Fitting a minibinder to pyruvate phosphate dikinase

How can a small protein cover a greasy patch while also satisfying the charges around it? This site on pyruvate phosphate dikinase (PpdK), from environmental samples, poses that problem: a helix displays nonpolar side chains among lysines, and a nearby loop carries both a positive and a negative charge. Every structure and effect on binding described here is computed, with outcomes judged by an interface score rather than measured.

The target sequence is: MVFGNMGNDSATGVVFTRNGQNGIKEIEGEYLLNAQGEDVVAGVRTGKEILMLRKDMSKSYNELSNACKKLERHFREPQDIEFTIEQGKFYLLQTRTAKMSAAALIKTSVDMVKEN

The starting 67-residue binder is: SYFSKKEKLEILKELKKLAKNPKLSKDNKRIIRKVVKELEENIDDFEFTEDAAELLKVLKKILDENQ

In silico complex, binder last:
Amino acid sequence: MVFGNMGNDSATGVVFTRNGQNGIKEIEGEYLLNAQGEDVVAGVRTGKEILMLRKDMSKSYNELSNACKKLERHFREPQDIEFTIEQGKFYLLQTRTAKMSAAALIKTSVDMVKEN
Amino acid sequence: SYFSKKEKLEILKELKKLAKNPKLSKDNKRIIRKVVKELEENIDDFEFTEDAAELLKVLKKILDENQ
């Protein structure tokens, strides 16, 4: 018995645009395939590392990466973002300035001054 | 590398001056103010002052290039 394709066409996740502990410029976070936002936020299921999204949903990963770049340019701050992917389409749910450790704040400050 | 307490306070003093420098961009001054706040709140723990000194160096280079 075959139901419609239940493959990797939906996901929900949360990412920082830079590492919140050490400030390295890398997207960091987690996602779950075929999950509701409550599952990820409540911590009911352990998410996959965000770099694995490149394999699971490559087009949507590229959209996430581009959104991270645009949001940092707009807000001039590292961002903490929540996103969803439905039927392969990326949606930004929420963004806010990322809460960084003291070390990460200073590291990102040096890097962002150099990047301007 | 560790800085003496006097060196750490001098770095903080220099950053505060730069936060008010009209030749620096609004974005760079906002960055400096956030760093100053963090350093003041952690004044007894300066393990990251090398990055603060690097920030001073980069900002002074920007000012020199804008002459």
């Amino acid at each position: 018995m075959v139901f419609g394709n239940m493959g990797n066409d939906s996901a929900t996740g949360v990412v920082f645009t830079r590492n919140g502990q050490n400030g390295i410029k890398e997207i960091e976070g987690e996602y779950l395939l075929n999950a509701q936002g409550e599952d990820v936020v409540a911590g009911v299921r352990t998410g996959k590392e965000i770099l694995m999204l490149r394999k699971d949903m490559s087009k949507s990963y590229n959209e996430l990466s581009n959104a991270c770049k645009k949001l940092e340019r707009h807000f001039r701050e590292p961002q903490d973002i929540e996103f969803t992917i439905e039927q392969g389409k990326f949606y930004l749910l929420q963004t806010r300035t990322a809460k960084m450790s003291a070390a990460a704040l200073i590291k990102t400050s040096v890097d962002m001054v150099k990047e301007n | 590398s560790y800085f003496s307490k006097k060196e750490k306070l001098e770095i903080l003093k220099e950053l505060k001056k730069l936060a008010k420098n009209p030749k620096l961009s609004k974005d760079n001054k906002r960055i400096i103010r956030k760093v100053v706040k963090e350093l003041e709140e952690n004044i007894d723990d300066f393990e990251f002052t090398e990055d603060a000194a690097e920030l001073l160096k980069v900002l002074k280079k920007i000012l020199d290039e804008n002459q």

The binder's second and third helices face the site. Its Ile31, Phe48 and Leu55 cover the target helix between Ala102 and Val113, while its Asp27 pairs with target Arg76, its Arg30 and Lys34 with target Glu77, and its Glu54 with target Lys114. Each mutant is made from, and compared with, the template, meaning the best design so far. Substitutions always refer to the binder.

What does Arg30Lys/Glu38His/Ile62Val do to the starting design? Predicted affinity is far lower, and the complex cannot be modelled reliably. In the template, Arg30 forms both a salt bridge with target Glu77 and a hydrogen bond to the backbone of target Arg76. Glu38 rests against target Ala102 and Leu105, and Ile62 only grazes target Val113. Lysine offers fewer hydrogen-bonding options than arginine, but the loss cannot be assigned to any one substitution.

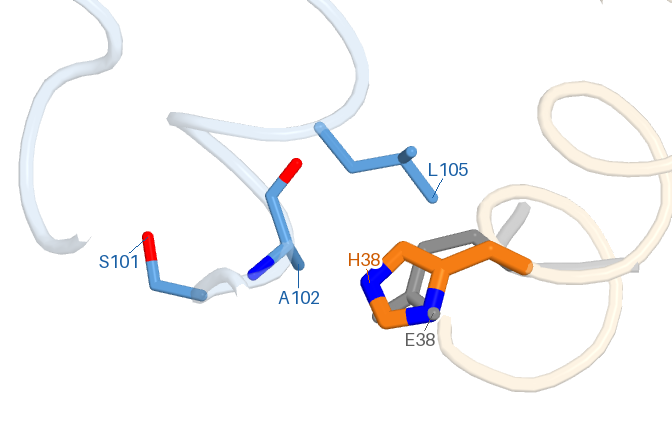
Glu38His overlaid on the template pose near target Ser101, Ala102 and Leu105, with the old side chain gray, the new one orange and target residues blue. Dashes in these pictures mark polar contacts in a single prediction; the discussion ignores those that don't recur across predictions.

How does Asp51Phe/Asp64Glu compare? It scores below the template. Asp51 touches target Ile106, and the phenylalanine keeps that contact while also reaching target Lys107. Position 64 has no lasting contact with either side chain. The contacts do not explain the decline, a reminder that touching more of the target need not help.

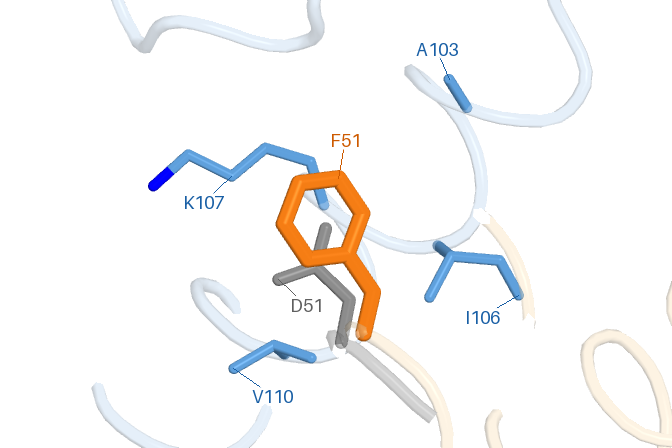
Asp51Phe with target Ala103, Ile106, Lys107 and Val110.

What happens with Asp51Asn/Leu55Phe? The mutant is much less likely to bind, by the model, which finds no dependable placement for it. Asparagine removes a charge beside target Ile106, and phenylalanine puts a rigid ring where Leu55 meets target Val110 and Val113. The ring may fit those valines poorly, though neither change is tested alone.

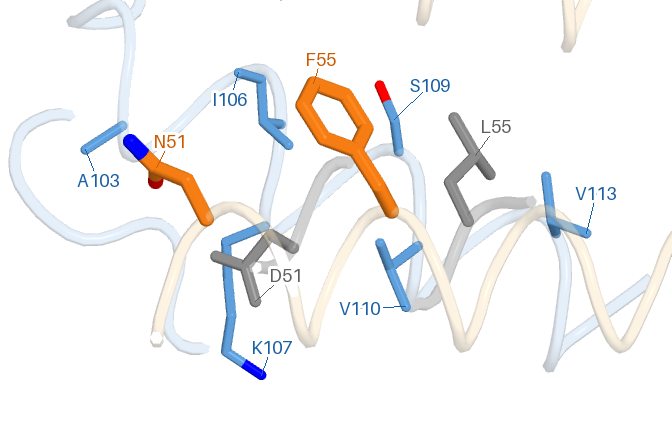
Asp51Asn/Leu55Phe overlaid on the template pose, with target Ile106, Lys107, Val110 and Val113.

And Leu39Met/Glu54Asp/Val58Lys? It underperforms badly in silico, with no trustworthy binding mode. Two of the substitutions surround target Lys114, which forms a salt bridge with Glu54 and lies against Val58. Shortening the acid and adding a positive charge next to it plausibly makes this spot inhospitable to the target lysine. Leu39 has only a glancing contact with target Ile106.

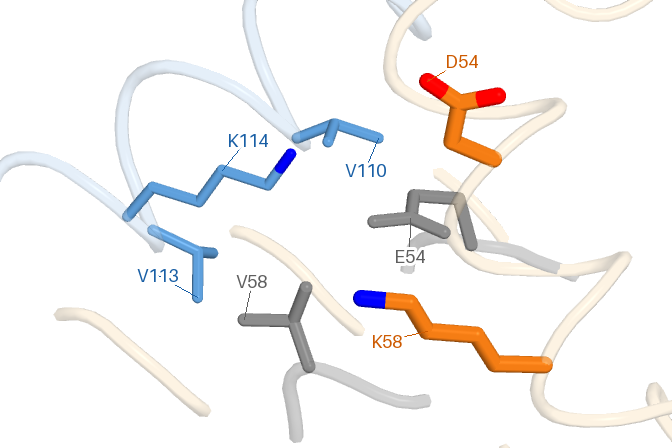
Glu54Asp/Val58Lys overlaid on the template pose, with target Val110, Val113 and Lys114.

What is the effect of Asn21Ser/Phe48Ala? Predicted affinity is lower. Phe48 spans target Ala102 and Ile106, whereas alanine retains only Ile106. Binder Val35 gains contact with that isoleucine, but binder Asn28 loses its hydrogen bond to target Asn116. Position 21 stays off the interface, so the likelier cause is removing the ring with no larger side chain nearby to compensate.

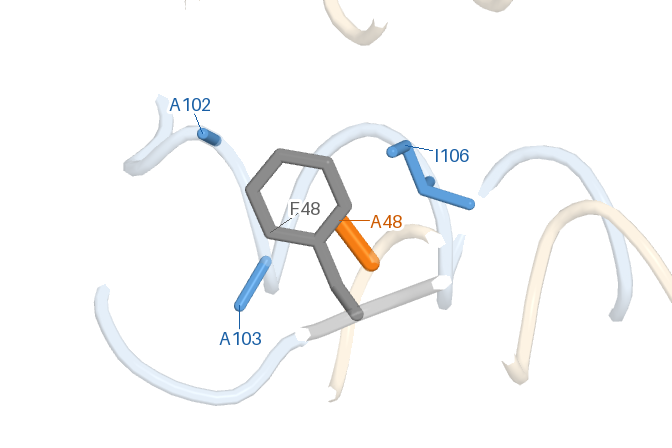
Phe48Ala with target Ala102, Ala103 and Ile106.

How does Glu38Thr/Leu55Ala/Leu59Val fare? It is far inferior by the score, and its position on the target is uncertain. All three side chains shrink: Glu38 beside target Ala102 and Leu105, Leu55 over target Val110 and Val113, and Leu59 at the fringe of Val113. Less nonpolar surface is probably buried, and threonine and valine are also poorer helix formers than the residues they replace.

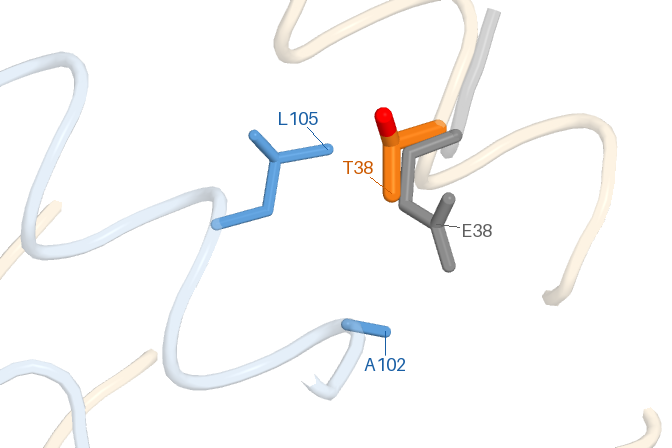
Glu38Thr with target Ala102 and Leu105.

Where does Asp27Glu/Glu38Gln/Val58Leu land? This mutant scores below the template. Glu27 still lies along target Arg76 but lacks the salt bridge, Gln38 keeps target Leu105 but loses Ala102, and Leu58 meets target Lys114 as valine does. Although binder Val35 picks up target Ile106, binder Phe48 leaves it, and binder Leu55 leaves target Val113. Several small losses may be adding up.

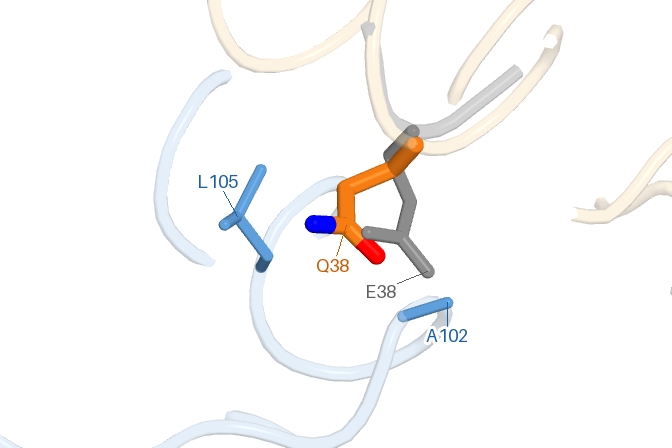
Glu38Gln with target Ala102 and Leu105.

What comes of Phe48Ala/Asp51Tyr/Leu63Val? Predicted affinity is higher, and this mutant becomes the template. Where Asp51 reaches only target Ile106, tyrosine spreads across target Ala103, Ile106 and Lys107. Ala48 keeps target Ala102, and position 63 remains out of contact. Binder Val35 and Asn42 gain target Ile106 and Ala102, respectively, while the Asn28 hydrogen bond and the contact of Leu55 with target Val113 drop out.

Phe48Ala and an aromatic at 51 have each appeared in a lower-scoring mutant, so the combination may matter. One reading is that a small residue at 48 leaves room for a ring one helical turn away. Tyrosine's hydroxyl may also suit the partly exposed edge near target Lys107.

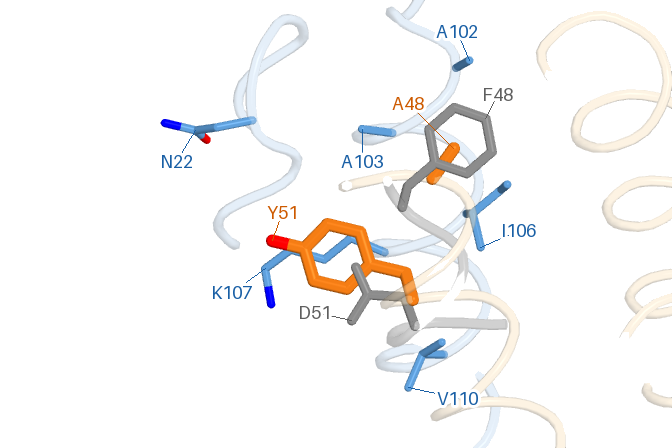
Phe48Ala/Asp51Tyr with target Ala102, Ala103, Ile106 and Lys107.

What does Tyr2His/Asp27Glu do to this template? It outperforms the template in silico, and both substitutions are carried forward. Position 2, in a loop, makes no persistent target contact. Glu27 keeps the contact and salt bridge with target Arg76, while binder Lys34 now lies against target Glu77 and binder Leu55 regains target Val113. The longer acid may let the helices settle more comfortably. However, it forms no salt bridge in the earlier mutant carrying it, so any benefit seems to depend on context, and His2 may contribute.

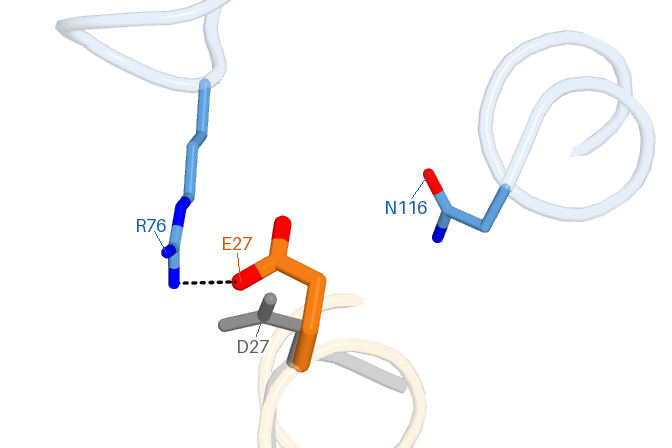
Asp27Glu with target Arg76 and Asn116.

How does Asp45Trp/Ala52Glu/Glu54Ala turn out? By the model it is far less likely to bind, and no convincing complex emerges. Ala54 cannot supply the salt bridge that Glu54 makes with target Lys114, and has less reach toward target Val110. Glu52 brings a charge near the nonpolar target Ile106, and Trp45 adds bulk to a loop that skims target Ala102 and Ala103. Any of these could be responsible.

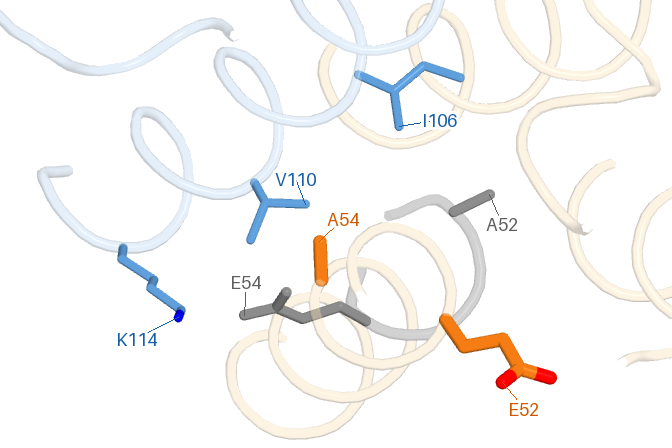
Ala52Glu/Glu54Ala overlaid on the template pose, with target Ile106, Val110 and Lys114.

What about Tyr51Leu/Leu59Phe? The mutant scores far below the template. Locally little seems different: Leu51 touches the same three target residues as tyrosine, and Phe59 touches target Val113 as leucine does. The losses are on the binder's second helix, where Glu27 gives up its salt bridge to target Arg76, Arg30 its hydrogen bond to that residue's backbone, and Asn28 its contact with Val113. Altered side-chain shapes on one helix apparently unsettle the other.

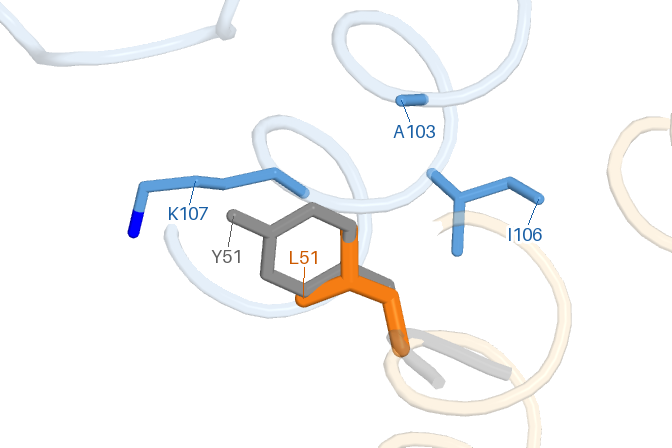
Tyr51Leu with target Ala103, Ile106 and Lys107.

What follows from Lys34Tyr/Tyr51Val/Leu55Ser? Predicted affinity is much lower, and the binder cannot be placed with confidence. Three well-connected side chains go at once. Lys34 pairs with target Glu77 and touches target Leu105, Tyr51 covers target Ala103, Ile106 and Lys107, and Leu55 covers target Val110 and Val113. Losing a charge pair together with so much nonpolar cover probably leaves too little to hold the binder.

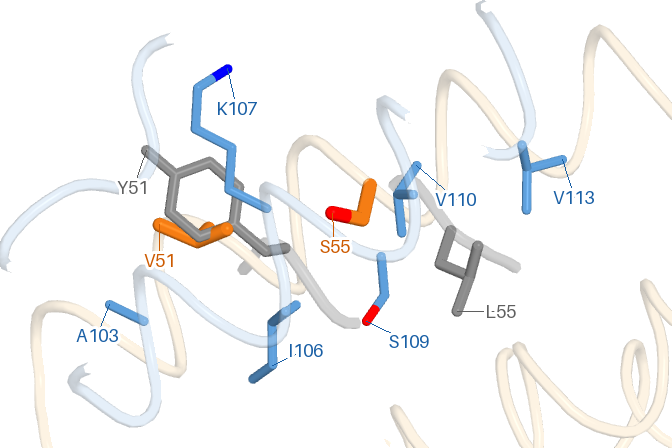
Tyr51Val/Leu55Ser with target Ala103, Ile106, Lys107, Val110 and Val113.

How does Glu27Arg/Leu55Asp perform? It underperforms by a wide margin in silico and docks differently. Arg27 lies against target Glu77 instead of Arg76, and Asp55 sits by target Ala103, away from the two valines that leucine covers. Both moves make chemical sense, since arginine should repel target Arg76 and burying a carboxylate against valines is costly.

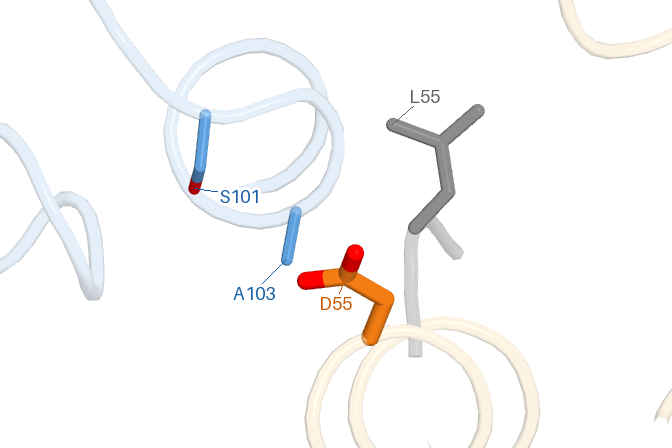
Leu55Asp with target Ser101 and Ala103, the template binder superimposed on the mutant's pose.

What results from Val35Leu/Ala48Thr? The mutant is inferior by the score and adopts another binding mode. Val35 touches target Ile106 and Ala48 touches target Ala102, but neither replacement holds a steady contact. Both are larger, which suggests limited room in this region, at least with Tyr51 present.

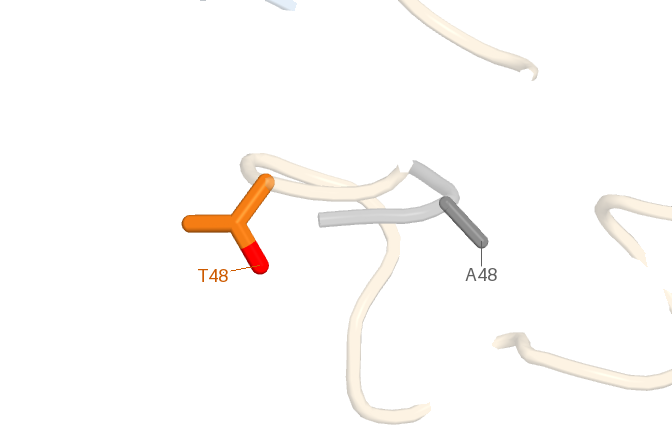
Ala48Thr, with the template binder superimposed on the mutant's pose.

How does Asn28Tyr/Arg30Lys/Leu55Tyr compare? Predicted affinity is about unchanged, and the template is kept. Tyr28 retains target Val113 without asparagine's hydrogen bond to target Asn116, and Lys30 keeps neither of arginine's polar links. Tyr55 covers target Ser109 and Val110 instead of Val110 and Val113. Binder Ile31 moves from target Ser109 and Val113 to Glu77, and binder Lys34 leaves target Leu105, while binder Val58 and Ile62 close on Val113. The new packing seems to offset the losses, so neither Arg30 nor Leu55 is irreplaceable.

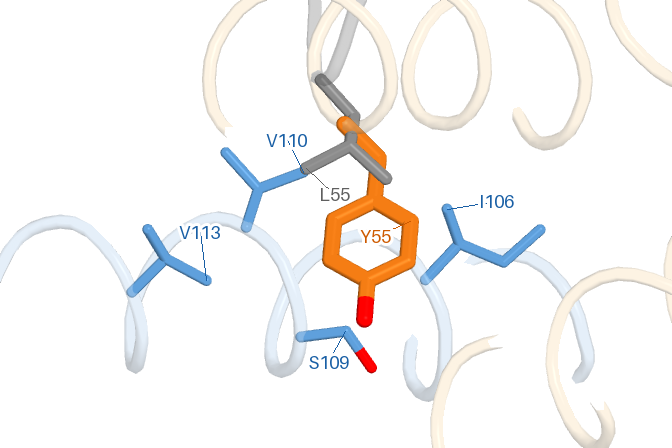
Leu55Tyr with target Ile106, Ser109, Val110 and Val113.

What does Glu27Asp/Ala48Phe/Tyr51Asp do? It is less likely to bind, by the model. These substitutions restore three starting residues. Asp27 keeps the salt bridge with target Arg76, but Phe48 and Asp51 both touch only target Ile106, giving up Ala102, Ala103 and Lys107. Binder Lys34 also loses target Leu105, and binder Asn42 loses Ala102. This supports the inference that Ala48 with Tyr51 covers this end of the target helix more effectively.

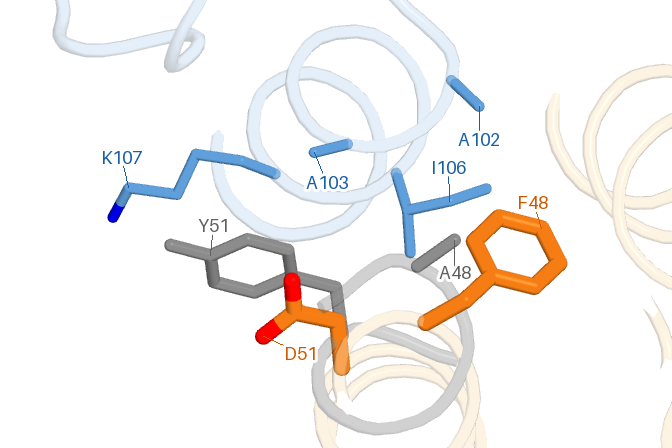
Ala48Phe/Tyr51Asp with target Ala102, Ala103, Ile106 and Lys107.

And Arg30Leu/Ile31Leu/Val58Ala? The mutant scores far below the template, and the binder shifts on the target. Leu30 cannot make arginine's polar links to the target loop. Leu31 only brushes target Ser109 and Val113, where isoleucine sits firmly, and Ala58 loses target Lys114. The salt bridge from binder Glu27 to target Arg76 disappears, as does close packing by binder Asn28 and Lys34. Polar links and packing weaken together, perhaps leaving nothing to compensate.

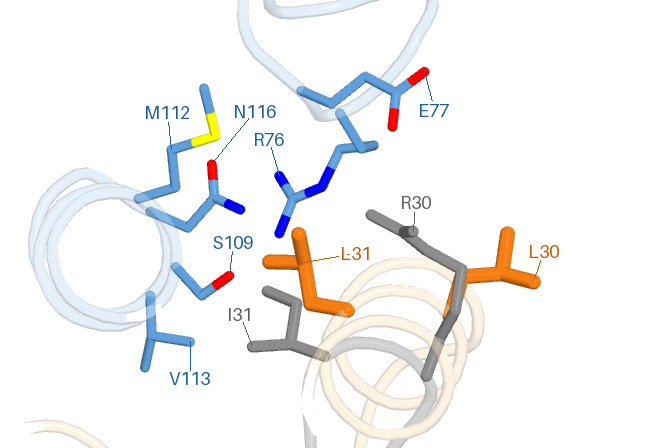
Arg30Leu/Ile31Leu with target Arg76, Glu77, Ser109 and Val113.

What is the outcome of Asn42His/Leu55Lys? Predicted affinity is far lower, with no reliable model of the complex. Asn42 touches target Ala102 from a loop, where histidine may fit differently. The likelier problem is Lys55, which would put a charge against target Val110 and Val113, much as aspartate would.

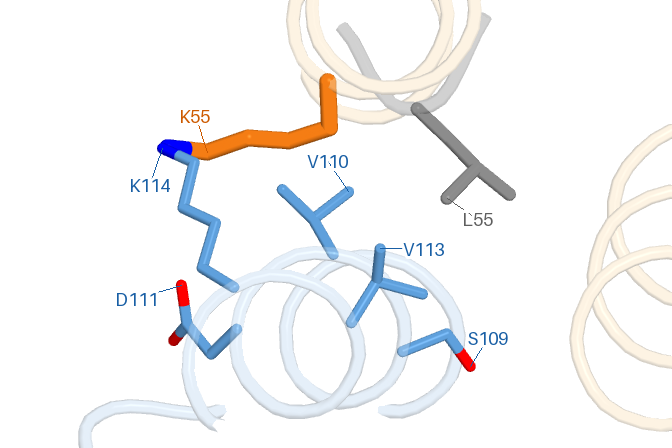
Leu55Lys overlaid on the template pose, with target Val110, Val113 and Lys114.

The best design overall is therefore the template carrying Tyr2His/Asp27Glu/Phe48Ala/Asp51Tyr/Leu63Val. It scores far above the starting design, and its interface is modelled with confidence.

Its sequence is: SHFSKKEKLEILKELKKLAKNPKLSKENKRIIRKVVKELEENIDDFEATEYAAELLKVLKKIVDENQ

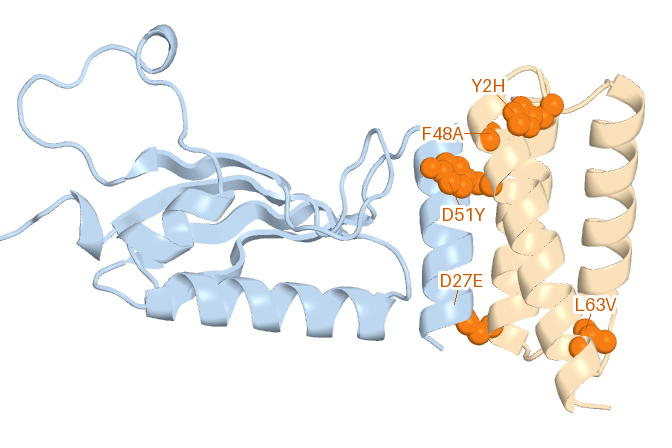
The final complex, with the target pale blue, the binder pale orange and side chains that differ from the start as orange spheres.

The predictions favor a binder that covers the target helix with closely fitted, uncharged side chains. Binder Ile31, Leu55 and Leu59 surround target Val113, with Leu55 also on Val110, while binder Val35, Leu39 and Tyr51 meet target Ile106. Tyrosine at 51 does best alongside alanine at 48, with Glu38 and Asn42 helping to cover target Ala102. Around this core, the favored pattern is complementary charge: an acid at 27 for target Arg76, Arg30 and Lys34 for target Glu77, and glutamate at 54 for target Lys114. Binder Asn28 adds a hydrogen bond to target Asn116.

The modelled results argue against charged or small side chains at 55, positive charge at 27 or 58, shortening or removing the acid at 54, and extra bulk at 35 and 48 once Tyr51 is in place. Because every mutant combines substitutions, these preferences are inferences about side chains working together.